The target is the addiction module toxin RelE, from bacteria.

Target sequence: MSYDLILTDNFKKEAKKLLKKYASLKLELAELGELLQENPTLGISLGNGVFKIRLAVASKNKGKSGGMRILYLVRIINQKIYLFSIFDKSEKESISAKDITEILKMKTFYNTKPTSKS

Starting binder sequence: DFEDLLEDYEDFFADSFAEFLRNPEKRSEIFRRVQRRLRELRRELESGGGGSAEARSIYNQGLYYLRLMERYRRAAQ

The predicted pose of the binder on its target:
């Protein structure tokens, strides 16, 4: 069973900053995308179809817990995976339930066409 | 504490898979290290009365990474 992987506008914005900092991240994101399309529930469930998963980033300094955190939504009915947030754990301690709620209100989950890039 | 240990497992599995992909010459060594680490976590889950949902999720992540490593090894022959 294969899921469609969709990058939300928020994910693209956050990833753009990180892609400038970490040369290996593009490849690592592509590999994670393939993993999630084969196994959408690989991450840790946060409820309401939302998951978090850690992504190792080779170009990141080898400090403690040097990876990225990715949040994504699995919509089983439509067989879609929405990557909606990516952040460096060293820069952001965690994501709150309030933040998840705000992200889940995003128009992208109801319409896959970005309004600013038509 | 146990939560810090769980973070170490999660980091280890993710880091090991990334290293596996980037270092074809080390793939057998990395595979065996991941197998060993998974057995350690499994023993902790079994002795700890079932473990938390987070611990079980991390174990399942490790299992999935190991299965992927096996696929890469077979594909590379």
């Amino acid at each position: 069973m294969s899921y469609d992987l969709i990058l939300t506008d928020n994910f693209k914005k956050e990833a753009k900053k990180l892609l400038k900092k970490y040369a290996s991240l593009k490849l690592e994101l592509a590999e994670l995308g393939e993993l999630l399309q084969e196994n959408p529930t690989l991450g840790i469930s946060l409820g309401n179809g939302v998951f978090k998963i850690r992504l190792a980033v080779a170009s990141k300094n080898k400090g403690k817990s040097g990876g990225m955190r990715i949040l994504y939504l699995v919509r089983i009915i439509n067989q879609k995976i929405y990557l909606f947030s990516i952040f460096d754990k060293s820069e952001k301690e965690s994501i709150s339930a309030k933040d998840i709620t705000e992200i889940l209100k995003m128009k992208t989950f109801y319409n896959t066409k970005p309004t600013s890039k038509s | 504490d146990f939560e810090d240990l769980l973070e170490d497992y999660e980091d280890f599995f993710a880091d090991s898979f990334a290293e596996f992909l980037r270092n074809p010459e080390k793939r057998s060594e990395i595979f065996r290290r991941v197998q060993r680490r998974l057995r350690e976590l499994r023993r902790e889950l079994e002795s700890g009365g079932g473990g938390s949902a987070e611990a079980r999720s991390i174990y399942n992540q490790g299992l999935y990474y190991l299965r992927l490593m096996e696929r890469y090894r077979r594909a590379a022959q």

Every structure and binding effect we discuss is a model's prediction, and experiments might show something different.

## Variant 1: S57Y

We begin on the binder's third helix with S57Y, replacing a serine that just grazes the target's I44. This form is predicted to grip the target less tightly, so the starting design remains our template, the best design so far. The model cannot place the variant with confidence; perhaps there is too little room here for a ring.

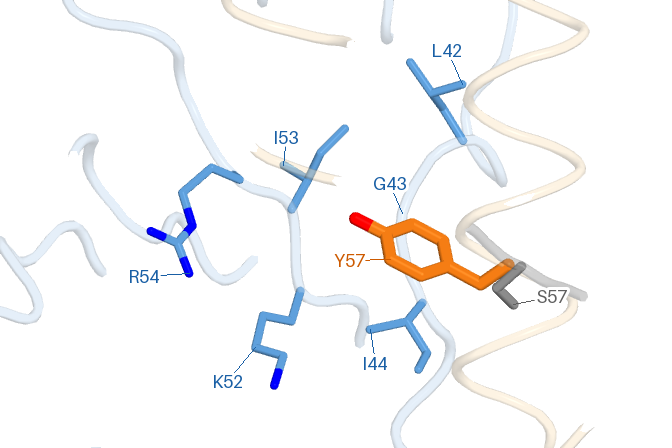
S57Y near the target's L42, I44 and R54, with the old side chain gray, the new one orange and target residues blue. Throughout, dashed lines are the polar contacts of just the one model drawn; the description keeps to bonds found in a majority of the models.

## Variant 2: L21M, L68I

On the binder's first helix, L21 rests against the target's E31, and on the third, L68 meets the target's L35. With L21M and L68I, the variant performs better than the template in the prediction, and we keep both. I68 still meets L35, while M21 finds no steady partner. The binder's A14 and S57 settle against the target's R54 and I44, suggesting a subtle reseating that we cannot assign to either substitution.

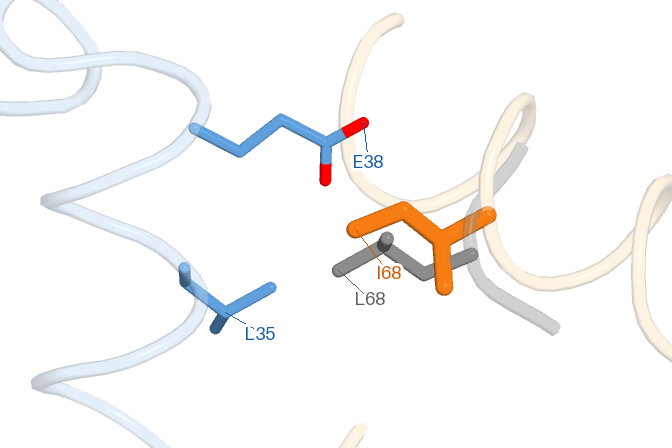
L68I beside the target's L35 and E38.

## Variant 3: F17Q, R22K, Q61R

The binder's F17 covers the target's L35, and R22 forms a salt bridge with its E31. The binder's Q61 lies against the target's L42 and hydrogen-bonds to its backbone. It seems from the model that F17Q, R22K and Q61R together are very unfavorable to binding. No reliable pose emerges. Lysine keeps the charge, so the likelier suspects are a polar group facing leucine and the loss of glutamine's amide.

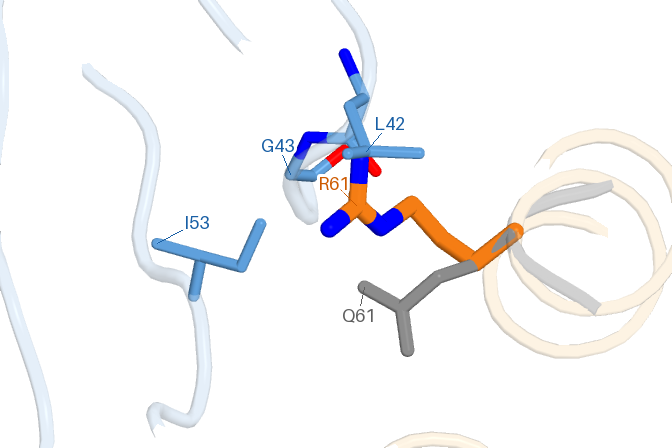
Q61R, laid onto the earlier pose, near the target's L42 and G43.

## Variant 4: D11Q, Q61Y

Now we pair Q61Y, at that same backbone contact, with D11Q, where the binder's aspartate bridges to the target's R54 and K89. This form is predicted to grip far less tightly. Its placement is uncertain, but glutamine cannot form a salt bridge, and tyrosine is unlikely to reproduce Q61's hydrogen bond.

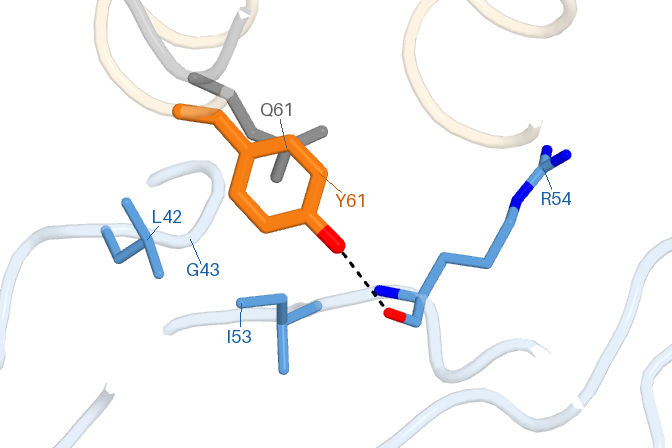
Q61Y near the target's L42, G43 and I53.

## Variant 5: R22D, R71H

These binder arginines pair with target glutamates, R22 with E31 and R71 with E38. With R22D and R71H, the computed performance is far worse than the template's. We get no trustworthy pose. Aspartate probably repels the acidic surface, and histidine is short and mostly uncharged.

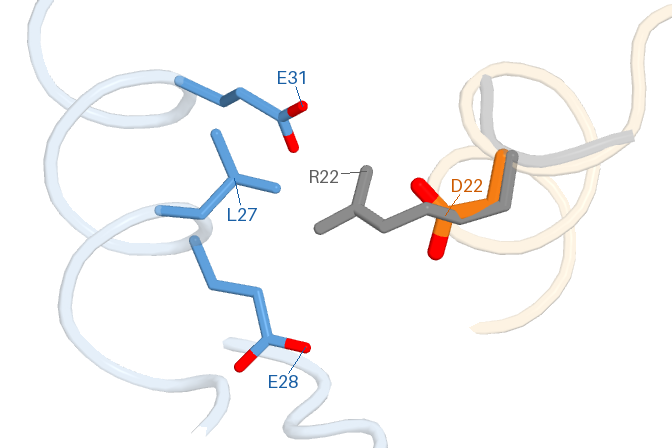
R22D, laid onto the earlier pose, near the target's E28 and E31.

## Variant 6: D15R

D15R reverses the charge of a first-helix residue that bridges to the target's R54. It seems, in the model, to be favorable to binding, and it joins the template. R15 lies against the target's A56, and the binder's E7 now pairs with R54. The binder's M21 and E54 also gain contact with the target's E31 and I44. Plausibly, other acids can satisfy R54, freeing this position to extend the interface.

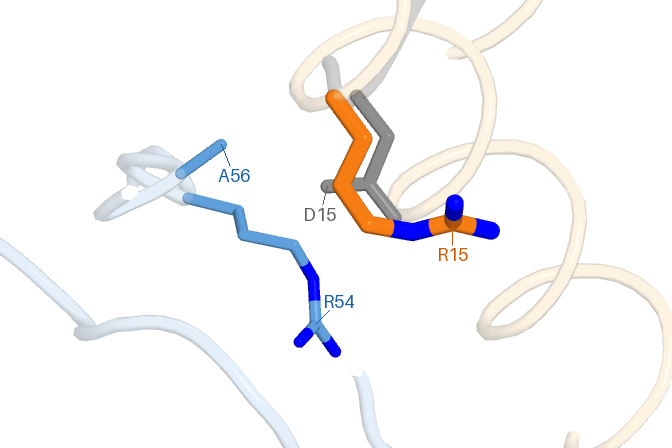
D15R beside the target's R54 and A56.

## Variant 7: Y64F, R71Y

The binder's Y64 hydrogen-bonds to the target's E38 and leans on its N39 and L42, while R71 also pairs with E38. The Y64F, R71Y form is expected to grip less tightly. F64 keeps those neighbors and adds the target's L35, but Y71 makes no lasting contact. Losing both polar links to E38 at once may be the cost.

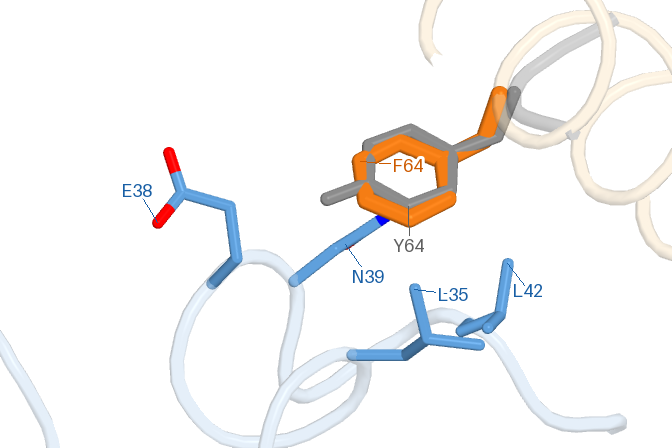
Y64F among the target's L35, E38, N39 and L42.

## Variant 8: E10Q, D11L, E54T

The binder's E10 and D11 both lie against the target's R54; E10 bridges to its R69, and D11 to R54 itself. The binder's E54 touches the target's I44. With E10Q, D11L and E54T, predicted performance falls far below the template's. The pose is unresolved, though stripping acids from opposite a basic patch is a reasonable explanation.

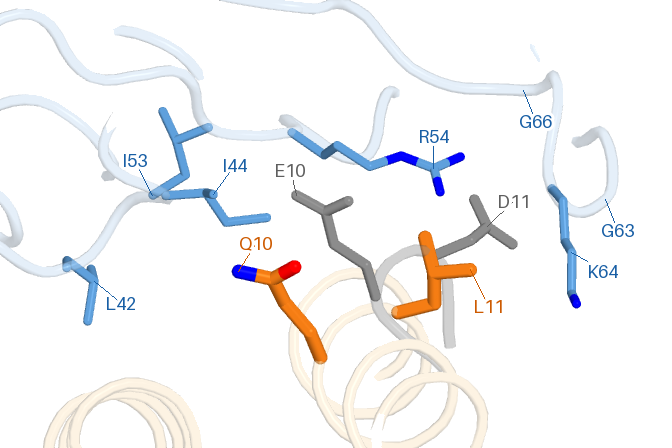
D11L and E10Q near the target's I44, I53 and R54.

## Variant 9: F17M, R22S, Y64E, R71L

Here we alter the binder residues facing the target's L35 (F17), E31 (R22) and E38 (Y64 and R71). The combination of F17M, R22S, Y64E and R71L appears very unfavorable to predicted binding. M17 still reaches L35, and E64 touches the target's L42, but S22 and L71 lose their partners. The third helix rearranges its contacts, with I58 leaving the target's I44. Removing positive charges and adding a negative one probably suits this acidic face poorly.

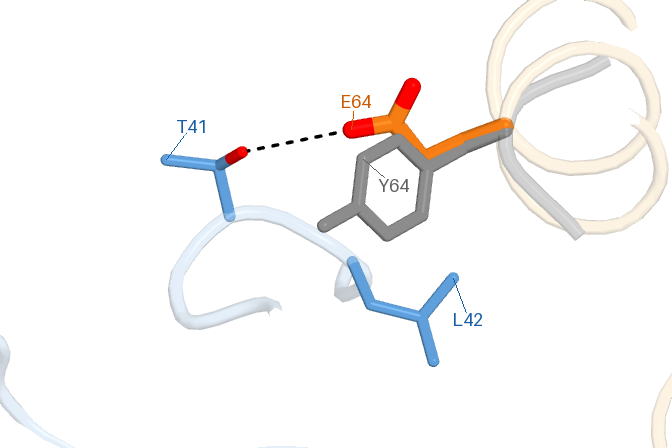
Y64E, with the old binder laid onto the new pose, near the target's T41 and L42.

## Variant 10: E10Q, M21R, Y64H

In the template, E10 pairs with the target's R69, M21 rests on its E31, and Y64 hydrogen-bonds to its E38. The E10Q, M21R, Y64H form has a far weaker computed grip. R21 gains a salt bridge to E31, while Q10 and H64 keep surface contact but lose their polar links. The binder's E7 picks up R69. Notice that new salt bridges do not guarantee a gain; the missing charge at position 10 may matter more.

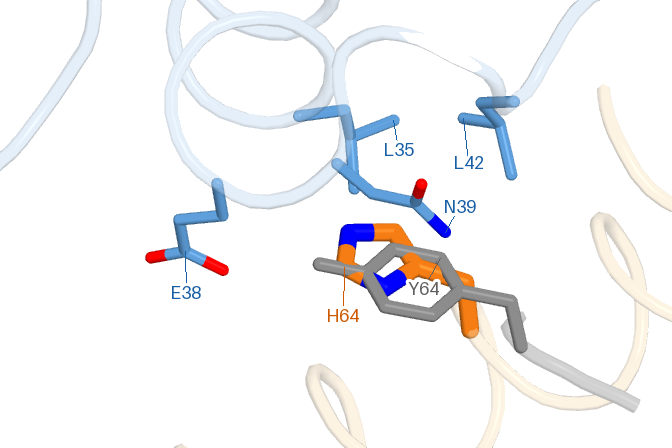
Y64H among the target's L35, E38, N39 and L42.

## Variant 11: E10R, M21L, I58L

Next come E10R, opposite the target's R54 and R69; M21L, restoring the original residue beside its E31; and I58L, against its I44. The variant performs far worse than the template in the model. Without a dependable pose, we can only suspect repulsion between arginines, since the other substitutions are conservative.

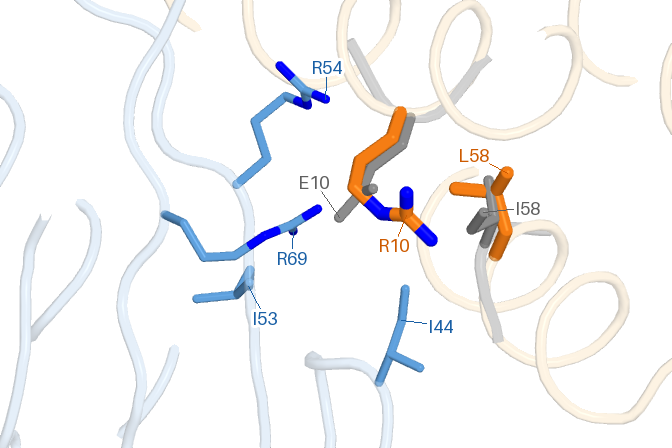
E10R and I58L, laid onto the earlier pose, near the target's I44, R54 and R69.

## Variant 12: E7M, E10A, A14V, F17H

Along the binder's first helix, E7 and E10 engage the target's R54, R69 and K89, A14 nestles against R54, and F17 covers L35. Together, E7M, E10A, A14V and F17H seem highly unfavorable to modelled binding. The model finds no convincing placement. Lost charge, crowding and a more polar ring could each contribute.

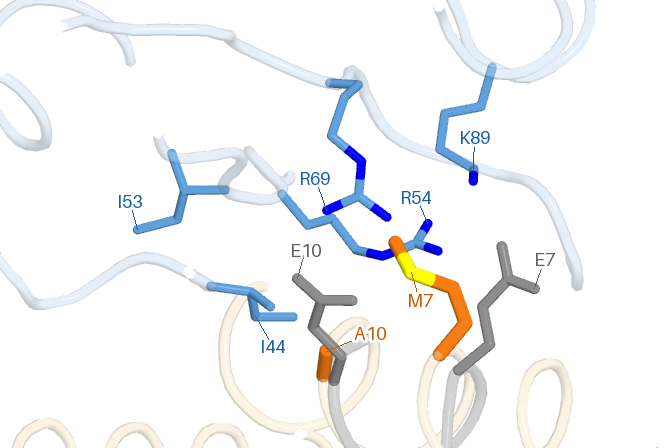
E7M and E10A, laid onto the earlier pose, near the target's R54, R69 and K89.

## Variant 13: E7D, N60R, Y64G

The binder's E7 bridges to the target's R54 and K89, N60 has no steady partner, and Y64 contacts the target's E38, N39 and L42. The E7D, N60R, Y64G form is predicted to grip more tightly and becomes the template.

D7 keeps its salt bridges and adds the target's R69, while R60 remains unengaged. G64 only brushes L42, but the binder's Y65 now lies against it. At the target's I44, the binder's E10 and Q61 replace its E54 and S57, and M21 leaves the target's E31. The shorter acid may fit the basic patch better, though nothing isolates it. Evidently the tyrosine at 64 is dispensable in this combination.

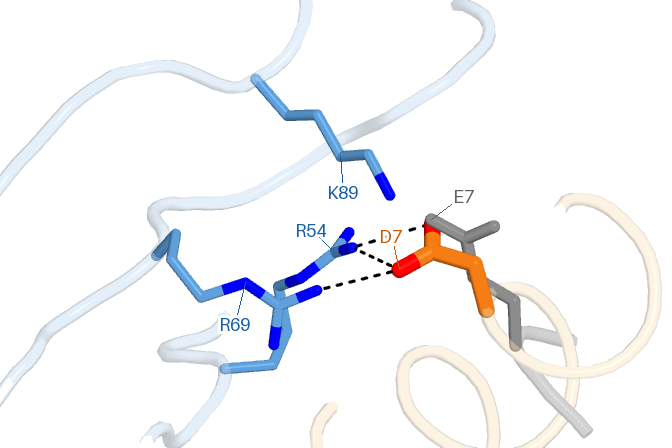
E7D among the target's R54, R69 and K89.

## Variant 14: R15K, R71K

In this template, R15 only skims the target's A56, and R71 its N39. With R15K and R71K, predicted performance is worse than the template's. K15 still skims A56, K71 forms a salt bridge with the target's E38, and the binder's E10 leaves the target's I44. These contacts do not readily explain the decline.

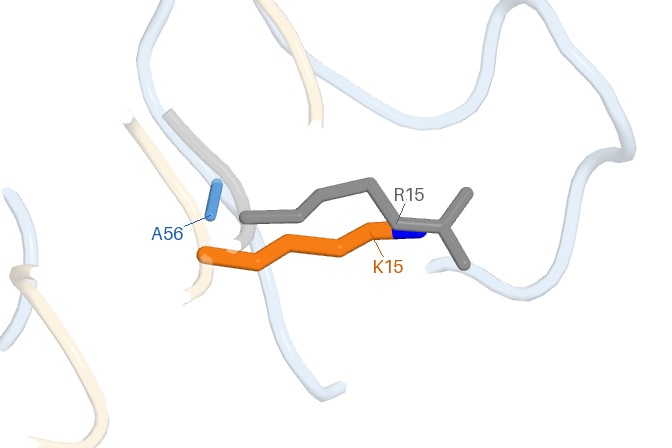
R15K beside the target's A56.

## Variant 15: D7Y, R22Y

The binder's D7 sits among the target's R54, R69 and K89, while R22 lightly touches its E28. It seems that D7Y with R22Y is very unfavorable to computed binding. No clear pose results. With its salt bridges at stake, the aspartate looks like the greater loss.

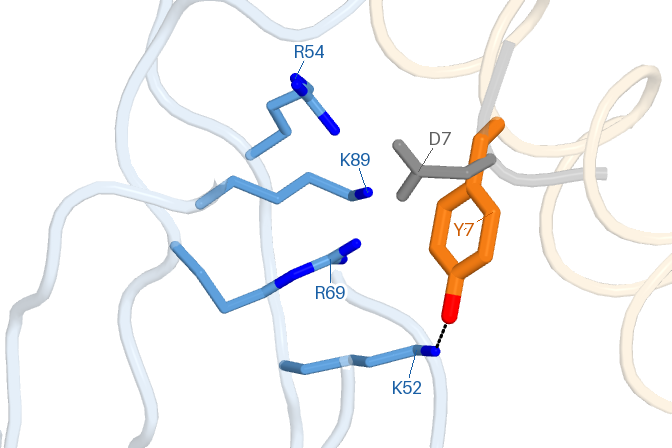
D7Y near the target's R54, R69 and K89.

## Variant 16: D7G, E10R, A18P, Q61R

The binder's D7 and E10 face the target's basic patch, A18 grazes its A56, and Q61 bonds to its L42 backbone. The D7G, E10R, A18P, Q61R form is expected to grip far less tightly. Again we cannot trust the pose. Besides the loss of polar partners, proline tends to disrupt a helix, so there are several possible causes.

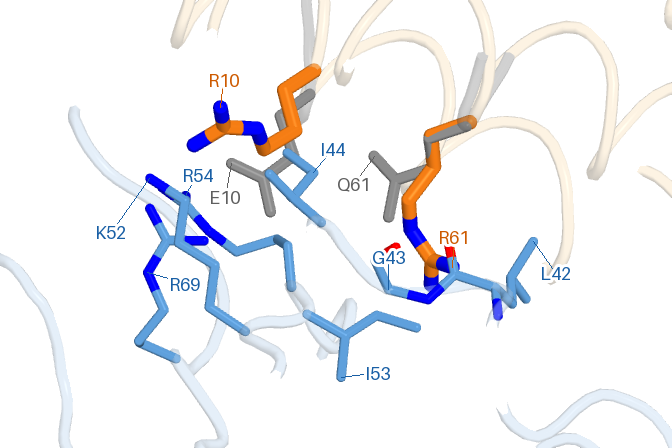
E10R and Q61R, laid onto the earlier pose, near the target's L42, I44, R54 and R69.

## Variant 17: D7Q

Now D7Q alone replaces the acid bridging to the target's R54, R69 and K89 with a neutral amide. The variant performs far worse than the template in the prediction. Q7 retains only a glancing contact with K89, and the binder's S57 replaces E10 at the target's I44. Because this substitution stands alone, it strongly suggests that position 7 needs negative charge.

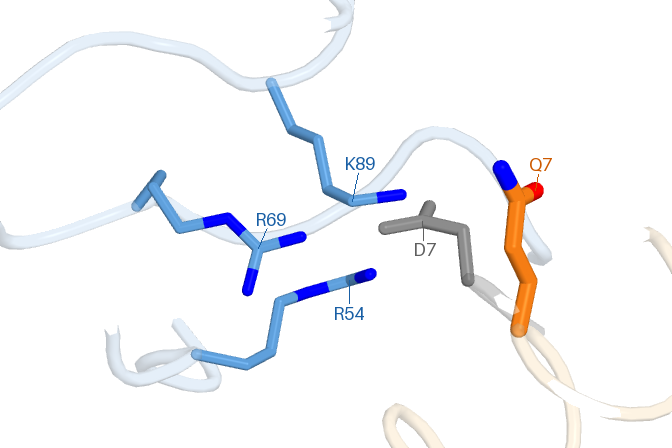
D7Q near the target's R54, R69 and K89.

## Variant 18: F17M, G49A, S57A, Y72R

The binder's F17 covers the target's L35, and S57 grazes its I44. Neither G49, in a binder loop, nor Y72, on the third helix, holds a steady contact. Together, F17M, G49A, S57A and Y72R seem favorable to predicted binding, and we keep them all.

R72 forms salt bridges with the target's E34 and E38. M17 keeps L35, A57 still grazes I44, and A49 stays clear of the target. The binder's M21 gains the target's E31 and L35, and R22 pairs with its E28, although E10 leaves I44. The added positive charge is an attractive explanation, but it is not tested alone.

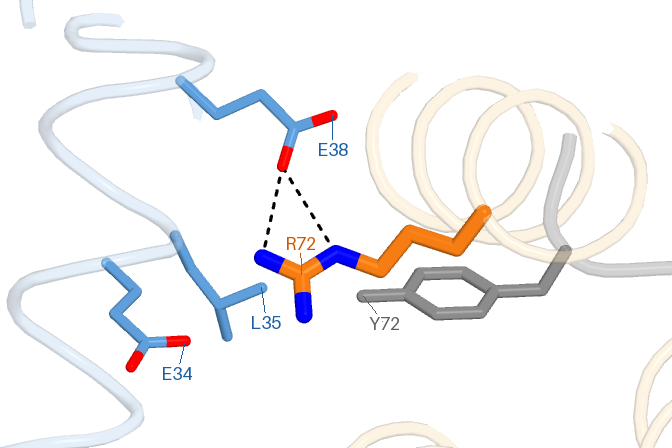
Y72R beside the target's E34, L35 and E38.

## What the predictions favor

That variant is our best overall, with a confidently modelled interface and far better predicted binding than the start. It carries E7D, D15R, F17M, L21M, G49A, S57A, N60R, Y64G, L68I and Y72R.

Final binder sequence: DFEDLLDDYEDFFARSMAEFMRNPEKRSEIFRRVQRRLRELRRELESGAGGSAEARAIYRQGLGYLRIMERRRRAAQ

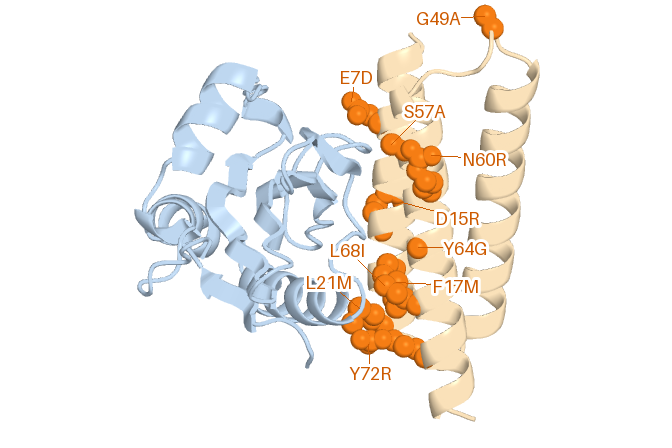
The final complex, with the target pale blue, the binder pale orange and side chains that differ from the start as orange spheres.

So what does RelE want? The predictions favor acids at binder positions 7, 10 and 11, facing the target's R54, R69 and K89, with the clearest evidence at 7. Position 15, in contrast, does better with arginine reaching the target's A56. Opposite the target's acidic E28, E31, E34 and E38, the favored design has arginines at 22, 71 and 72.

Between these charged regions, nonpolar side chains at binder positions 17, 21 and 68 cover the target's L35. The binder's Y65 rests on the target's L42, and Q61 bonds to that residue's backbone. Alanine at 14 and 57 and glycine at 64 fit the best design.

The predictions argue against neutralizing or reversing the acids at 7, 10 and 11, replacing Q61, R22 or R71, making position 17 polar, or putting a bulky ring at 57. Most of those warnings come from combined substitutions, so the evidence for any single position is tentative.